# A nanobody meets an ABM domain

Our starting design is a 125-residue nanobody whose three binding loops, the CDRs, rest on a largely hydrophobic patch of the target, an ABM domain-containing protein from Alphaproteobacteria.

Target: MTETDSSTVVHLVARLVPRPGKADELAEAITDLLPQVRAEPGCIAYIAHESRDDPGVIVMIEAWANQAALDAHAAAPAFTGLAARFDSLLTEPPTLERLTRLD

Starting design: EVQLLESGGGEVQPGGSLRLSCAASGFWFSMNVMSWYRQAPGKQREWVSTIGMFGTEYYAESVKGRFTISRDNAKNTLYLQMSSLRAEDTAVYYCAKLKTYDLKNVDRPSSYDYWGQGTLVTVKP

The predicted pose of the binder on its target:
Amino acid sequence: MTETDSSTVVHLVARLVPRPGKADELAEAITDLLPQVRAEPGCIAYIAHESRDDPGVIVMIEAWANQAALDAHAAAPAFTGLAARFDSLLTEPPTLERLTRLD
Amino acid sequence: EVQLLESGGGEVQPGGSLRLSCAASGFWFSMNVMSWYRQAPGKQREWVSTIGMFGTEYYAESVKGRFTISRDNAKNTLYLQMSSLRAEDTAVYYCAKLKTYDLKNVDRPSSYDYWGQGTLVTVKP
């Protein structure tokens, strides 16, 4: 058992590196699911960015109401549908960094 | 080739502690839900604990407060810290990879596509 922090917002950054020739397909796959993810219970922010320093790389900036909301997202159709394509779209696993706000 | 290799089993006295490890290879460990199962002699495999992709921990009632699951994604390793061990914890412990991301039915062995060979934990009478 871990100490439950269900009332604390979970912030994270995800970095997705496309395979050569897959950058446009990755960006389209992500942008297509944004409305569905944003409608999920507990989704506070779900914002896709293209890196200006690493062309084609997608950086997600996310906030979820609590850890339970994030875990539900991982099992939800929008994410699982995207994740099923990761082997063909990405050169490496997404990098995930959980964050604590300083303010 | 997916491989899961458990280690850290052994004999302990009641009330003792052990830390099990599961070294994973051949798949993106950080993107997978992982579980510990156990099988006592003459019994069916029993779900022990699950850790989600984002670190949420789930435990069978029989081990809550005594066992702690954890993962180190940089080392592709799953852990089970066992404490306050009892005779009924004696079993072969297995590391398992869930087929999907869905945490429903983690307590069903059919939900898993890969299993380790197991490591024996013996708690003396």
């Amino acid at each position: 058992m871990t100490e439950t922090d269900s009332s604390t917002v979970v912030h994270l950054v995800a970095r997705l590196v496309p395979r050569p020739g897959k950058a446009d397909e990755l960006a389209e796959a992500i942008t297509d699911l944004l409305p569905q993810v944003r409608a999920e219970p507990g989704c506070i922010a779900y914002i896709a960015h293209e890196s200006r320093d690493d062309p084609g790389v997608i950086v997600m900036i996310e906030a979820w109401a609590n850890q339970a909301a994030l875990d539900a997202h991982a099992a939800a159709p929008a994410f699982t549908g995207l994740a099923a394509r990761f082997d063909s779209l990405l050169t490496e696993p997404p990098t995930l960094e959980r964050l604590t706000r300083l303010d | 080739e997916v491989q899961l290799l458990e280690s850290g089993g052994g004999e302990v006295q009641p009330g003792g502690s052990l830390r099990l490890s599961c070294a994973a290879s051949g798949f993106w460990f950080s993107m997978n839900v992982m579980s510990w199962y156990r099988q006592a002699p003459g019994k069916q495999r029993e779900w022990v604990s699950t850790i989600g992709m984002f670190g949420t921990e789930y435990y069978a009632e029989s081990v809550k407060g005594r066992f702690t699951i954890s993962r180190d994604n940089a080392k592709n390793t799953l852990y089970l810290q066992m404490s306050s061990l009892r005779a009924e914890d004696t079993a072969v412990y297995y590391c398992a990879k869930l087929k999907t991301y869905d945490l429903k039915n983690v307590d069903r062995p059919s939900s898993y596509d890969y299993w380790g060979q197991g490591t024996l934990v013996t708690v003396k009478p």

Numbering runs sequentially along each chain, not by an antibody scheme, and residues are the binder's unless labelled as the target's. Every structure and outcome here is computed, not measured.

In CDR1, W28 lies against target F86, E92 and P93, and M31 against target F79, F86 and P94. In CDR2, M53 meets target F79, while F54 nestles among target L12, L70, A74 and L96 and makes a backbone hydrogen bond to target R98. T56 hydrogen-bonds to target Q67 and D71, and Y59 touches target M1. From CDR3, Y101 reaches target T80 and A83.

## The aromatic contacts

Problem: S30 grazes target P93, F54 sits by target L12 and L96, and D102 brushes target A75. What is the binding outcome of S30R, F54Y and D102S?

Solution: A predicted reduction, with no reliable placement on the target. Tyrosine's hydroxyl may suit those leucines poorly, but any of the substitutions could be responsible.

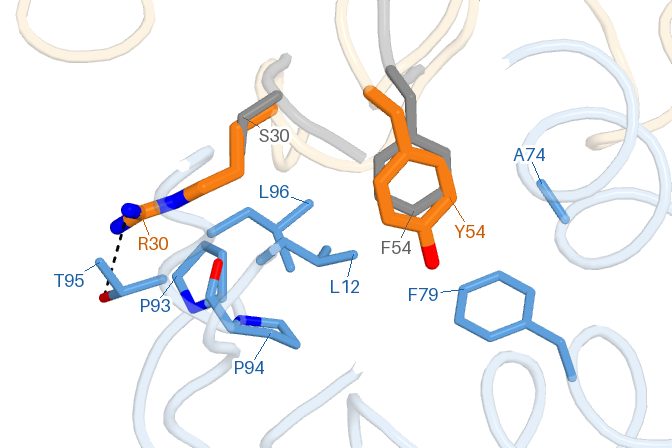
F54Y and S30R near target L12, A74, P93 and L96, with old side chains gray, new ones orange and target residues blue. These views use one predicted model apiece and draw its polar contacts as dashes; a bond that most other predictions lack is treated as absent in the text.

Problem: W28 leans on target F86 and P93, V33 has no lasting contact, and F54 lies among the target's leucines. Following W28H, V33A and F54Y, how does the binder compare with the running best?

Solution: It is predicted to bind worse, and its pose is uncertain. Histidine offers less nonpolar surface than tryptophan, which may contribute.

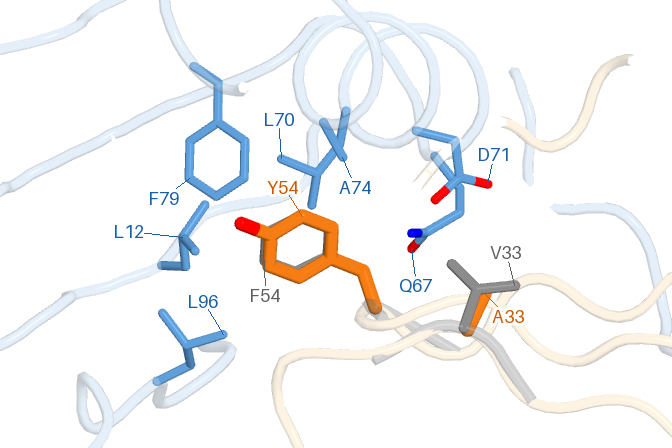
F54Y and V33A laid onto the earlier pose, with target L12, L70, A74 and L96.

Problem: W28 touches target P93, Y59 meets target M1, and D102 skims target A75. How would binding shift with W28M, Y59W and D102E?

Solution: It would weaken, by prediction. No dependable pose emerges, perhaps partly because flexible methionine cannot replace a broad ring.

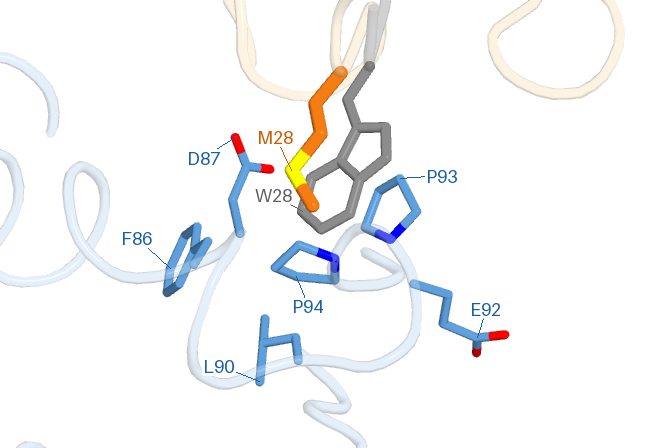
W28M beside target F86, E92 and P93.

Problem: W28 and M31 share target F86, while Y101 meets target T80 and A83. What do W28F, M31I and Y101K do to affinity?

Solution: They lower predicted affinity and leave the placement unresolved. A smaller ring, a branched chain and a new charge arrive together, so we cannot separate their effects.

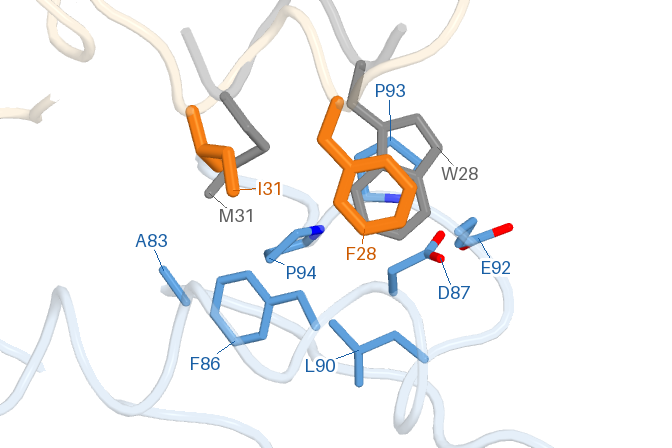
W28F and M31I near target A83, F86 and P94.

Problem: W28 contacts target F86, F54 target L70, and Y101 target A83. Are W28H, F54Y and Y101F together favourable or unfavourable for binding?

Solution: Unfavourable in the model, with no trustworthy contacts to inspect. F54Y recurs in losing variants, making it a suspect, though it has never appeared alone.

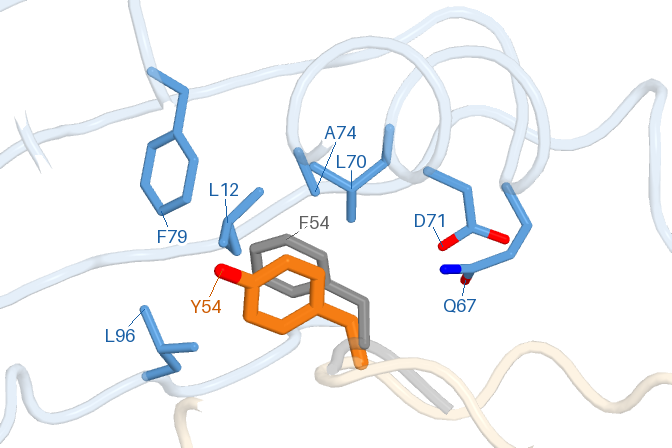
F54Y overlaid on the earlier pose among target L12, L70 and L96.

## The patch around target F79 and L96

Problem: M31 rests against target F79, F86 and P94, while E57 and D102 only graze target T2 and A75, respectively. What is the outcome of M31F, E57Q and D102V?

Solution: A reduction in computed binding, without a settled pose. The rigid ring may crowd its surroundings, although two negative charges also disappear.

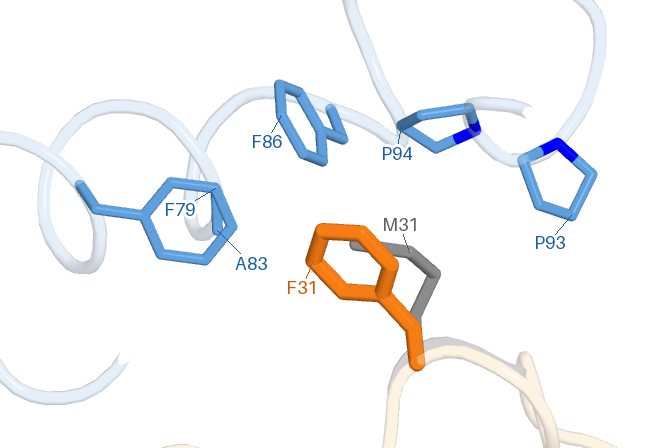
M31F beside target F79, F86 and P94.

Problem: Take M31 again, against target F79, F86 and P94. Following M31F alone, how does the binder compare with the running best?

Solution: It is expected to bind worse and cannot be placed reliably. Phenylalanine matches this patch chemically, but may fit poorly beside the binder's present side chains.

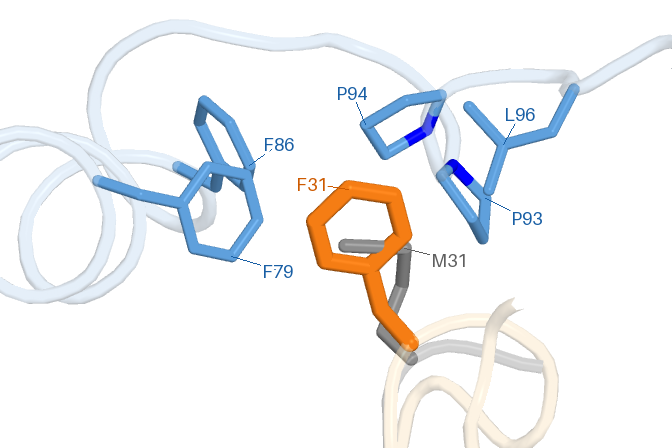
M31F with target F79, F86, P94 and L96.

Problem: F54 meets the target's leucines, E57 brushes target T2, and Y101 covers target T80 and A83. How would binding shift with F54S, E57L and Y101M?

Solution: Modelled binding weakens, and the pose becomes doubtful. Removing two aromatic rings probably sacrifices hydrophobic packing.

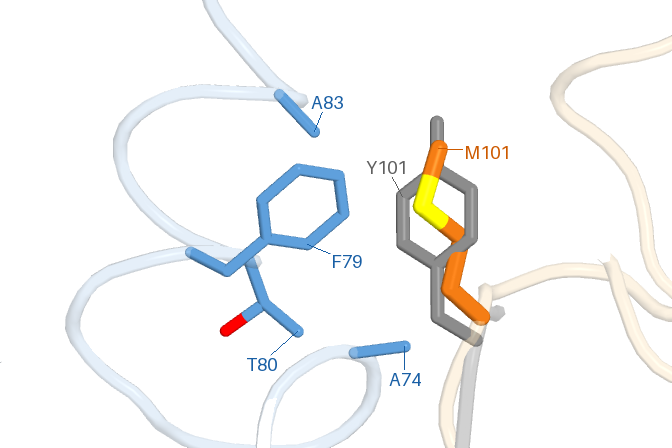
Y101M superimposed on the earlier pose near target F79, T80 and A83.

Problem: F54 sits among target L12, L70, A74 and L96. What does F54T alone do to affinity?

Solution: It lowers predicted affinity, leaving no convincing pose. Small, polar threonine presumably cannot fill the nonpolar space that the ring occupies.

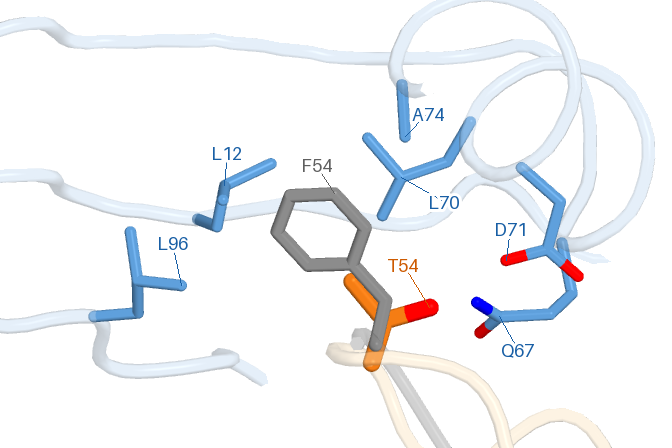
F54T laid onto the earlier pose among target L12, L70, A74 and L96.

Problem: M31 and M53 both touch target F79, while V106 has no steady partner. Are M31F, M53L and V106A favourable or unfavourable?

Solution: Strongly favourable by prediction, and all three carry forward into a new running best. F31 and L53 keep the methionines' contacts, and both add target L96. D102 settles against target A75, while Y101 leaves target T80. Since M31F alone loses, context matters: leucine may make room for the ring, though V106A could also contribute.

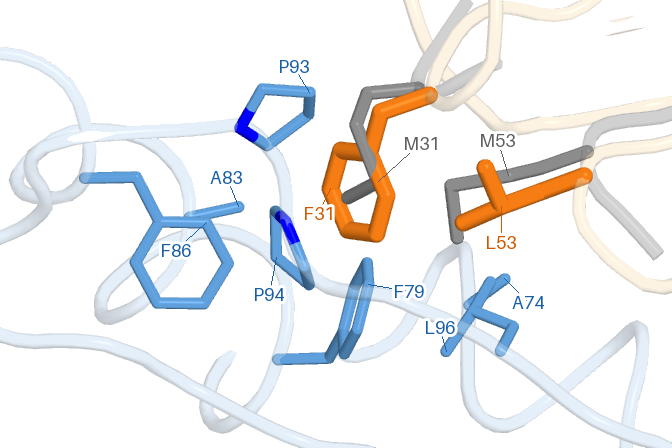
M31F and M53L beside target F79, F86, P94 and L96.

## CDR3 and its surroundings

Problem: Y101 now lies against target A74, F79 and A83. What is the binding outcome of Y101K?

Solution: A large predicted reduction, with no reliable pose. These nonpolar neighbours probably offer nothing to compensate for burying a charge and losing the ring.

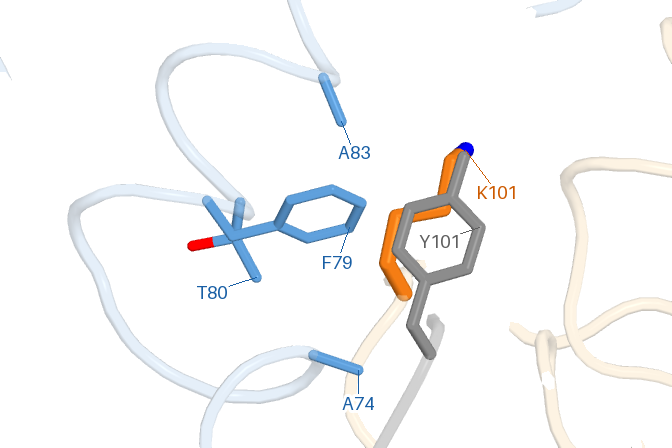
Y101K near target A74, F79 and A83.

Problem: Y101 still faces target A74, F79 and A83. Following Y101F, how does the binder compare with the running best?

Solution: It is predicted to bind better and becomes the running best. F101 keeps the same partners, suggesting that the ring does the work and the hydroxyl is a liability on this nonpolar surface.

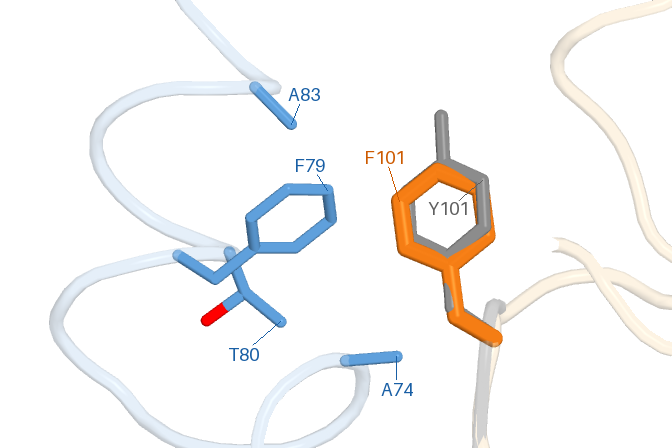
Y101F near target A74, F79 and A83.

Problem: R108, P109 and Y112 make no sustained contact with the target. How would binding shift with R108E, P109E and Y112F?

Solution: It would be expected to weaken. The new residues also lack steady contacts, while W47 loses target M1 and Y58 loses target M1 and E3. Altered charge or the missing proline might reshape CDR3.

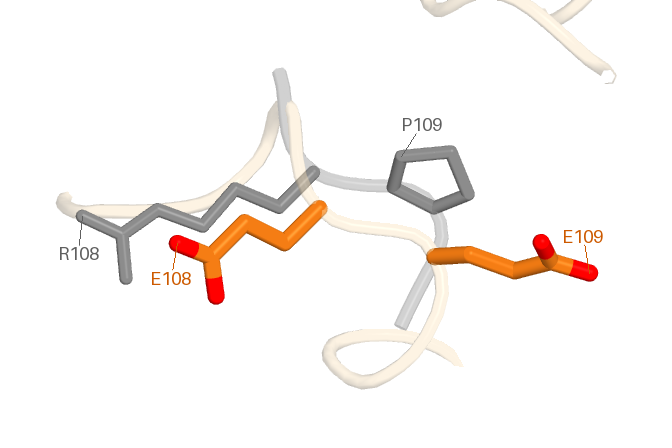
R108E and P109E, with no target residue close enough to draw.

Problem: F31 touches target F79, A83, F86, P94 and L96; F101 meets target A74, F79 and A83; D107 grazes target M1. What do F31M, F101Y and D107P do to affinity?

Solution: They sharply lower computed affinity, and the pose shifts. M31 lacks target A83 and F86, Y101 merely brushes target A75, and P107 has no steady partner. W28 gains target D87 and L90, but L53 trades target L96 for target A74, F54 loses target A74, and W47 loses target M1. The reversions probably loosen the hydrophobic core, and proline may strain the loop.

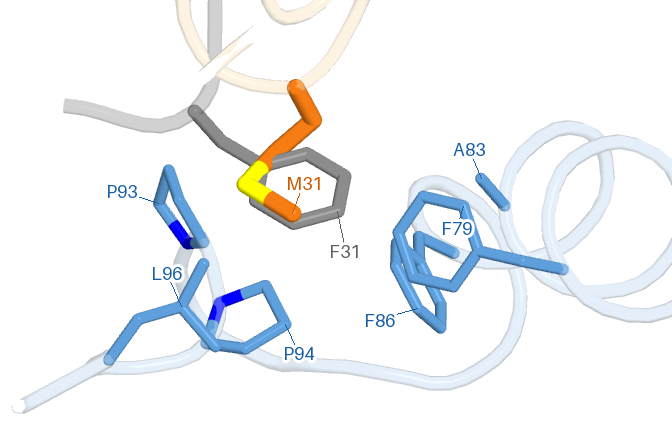
F31M beside target F79, A83, F86 and L96.

## The CDR2 flank and the target's helices

Problem: Y58 rests on target M1 and E3, while L98 and Y112 have no lasting contacts. Are Y58L, L98N and Y112F favourable or unfavourable?

Solution: Favourable in the model, so all three join the running best. None of the new side chains steadily touches the target. F54 gains a backbone hydrogen bond to target Q67, while T56 loses its packing against that residue and W47 leaves target M1. CDR2 may settle differently, but the contacts do not clearly explain the gain.

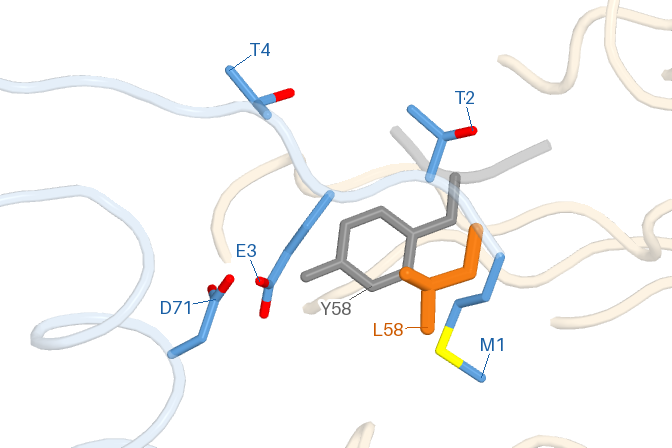
Y58L with target M1, E3 and D71.

Problem: T56 hydrogen-bonds to target D71. What is the binding outcome of T56L?

Solution: A large reduction in predicted binding, with the placement uncertain. Leucine has no hydroxyl and probably leaves the target's carboxylate facing a bulky, nonpolar neighbour.

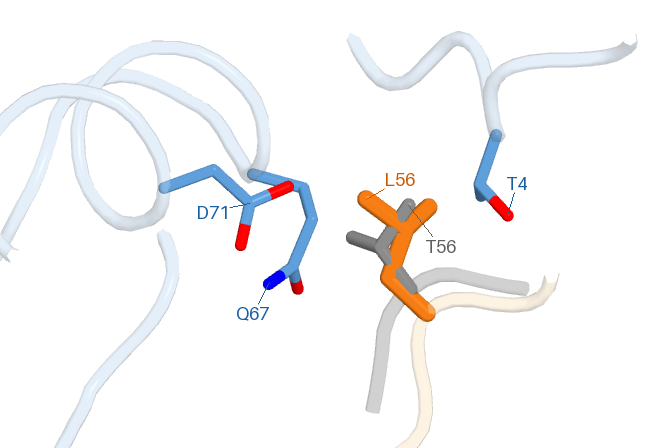
T56L overlaid on the earlier pose near target Q67 and D71.

Problem: F101 covers target A74, F79 and A83. Following F101I, how does the binder compare with the running best?

Solution: It is predicted to bind far worse, with no dependable pose. Hydrophobicity alone appears insufficient: branched isoleucine likely lacks the ring's reach and flat face.

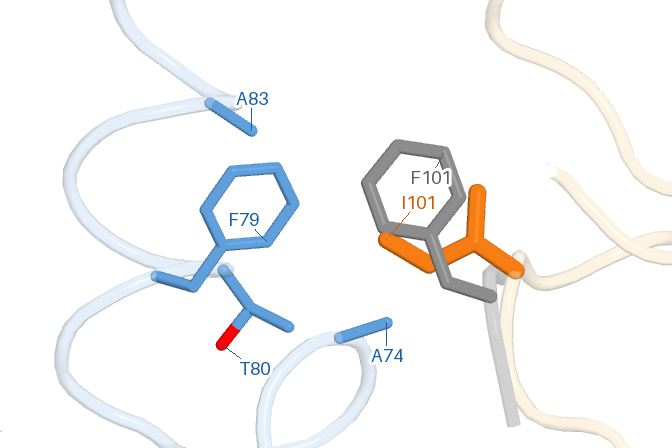
F101I beside target A74, F79 and A83.

## The whole interface

The overall best carries M31F, M53L, Y58L, L98N, Y101F, V106A and Y112F. Its modelled interface is confident, and its predicted binding is far better than the starting design's.

Final design: EVQLLESGGGEVQPGGSLRLSCAASGFWFSFNVMSWYRQAPGKQREWVSTIGLFGTELYAESVKGRFTISRDNAKNTLYLQMSSLRAEDTAVYYCAKNKTFDLKNADRPSSFDYWGQGTLVTVKP

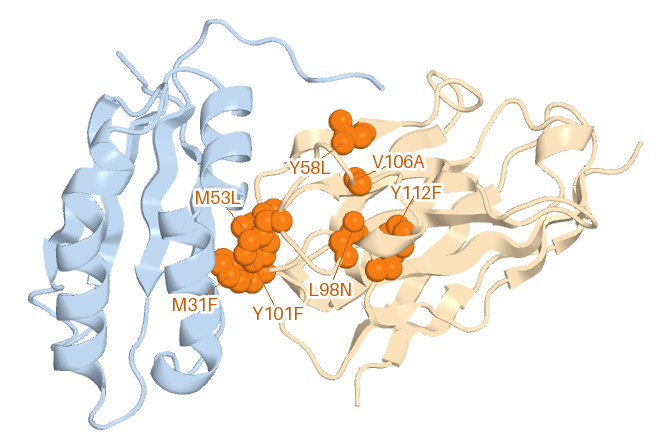
The final complex, with the target pale blue, the binder pale orange and side chains that differ from the start as orange spheres.

What does this target want? The predictions favour a hydrophobic face around target F79 and L96, with F31 and L53 kept together, F54 among the target's leucines, and phenylalanine at 101. They also favour a hydrogen-bonding side chain, T56, opposite target D71. W28 is worth keeping against target F86 and P93, although its replacements all come with other substitutions.

They argue against a small polar residue at 54, leucine at 56, lysine or isoleucine at 101, and M31F on its own. Y58L, L98N, V106A and Y112F accompany predicted gains without steady target contacts, and their individual worth remains unresolved.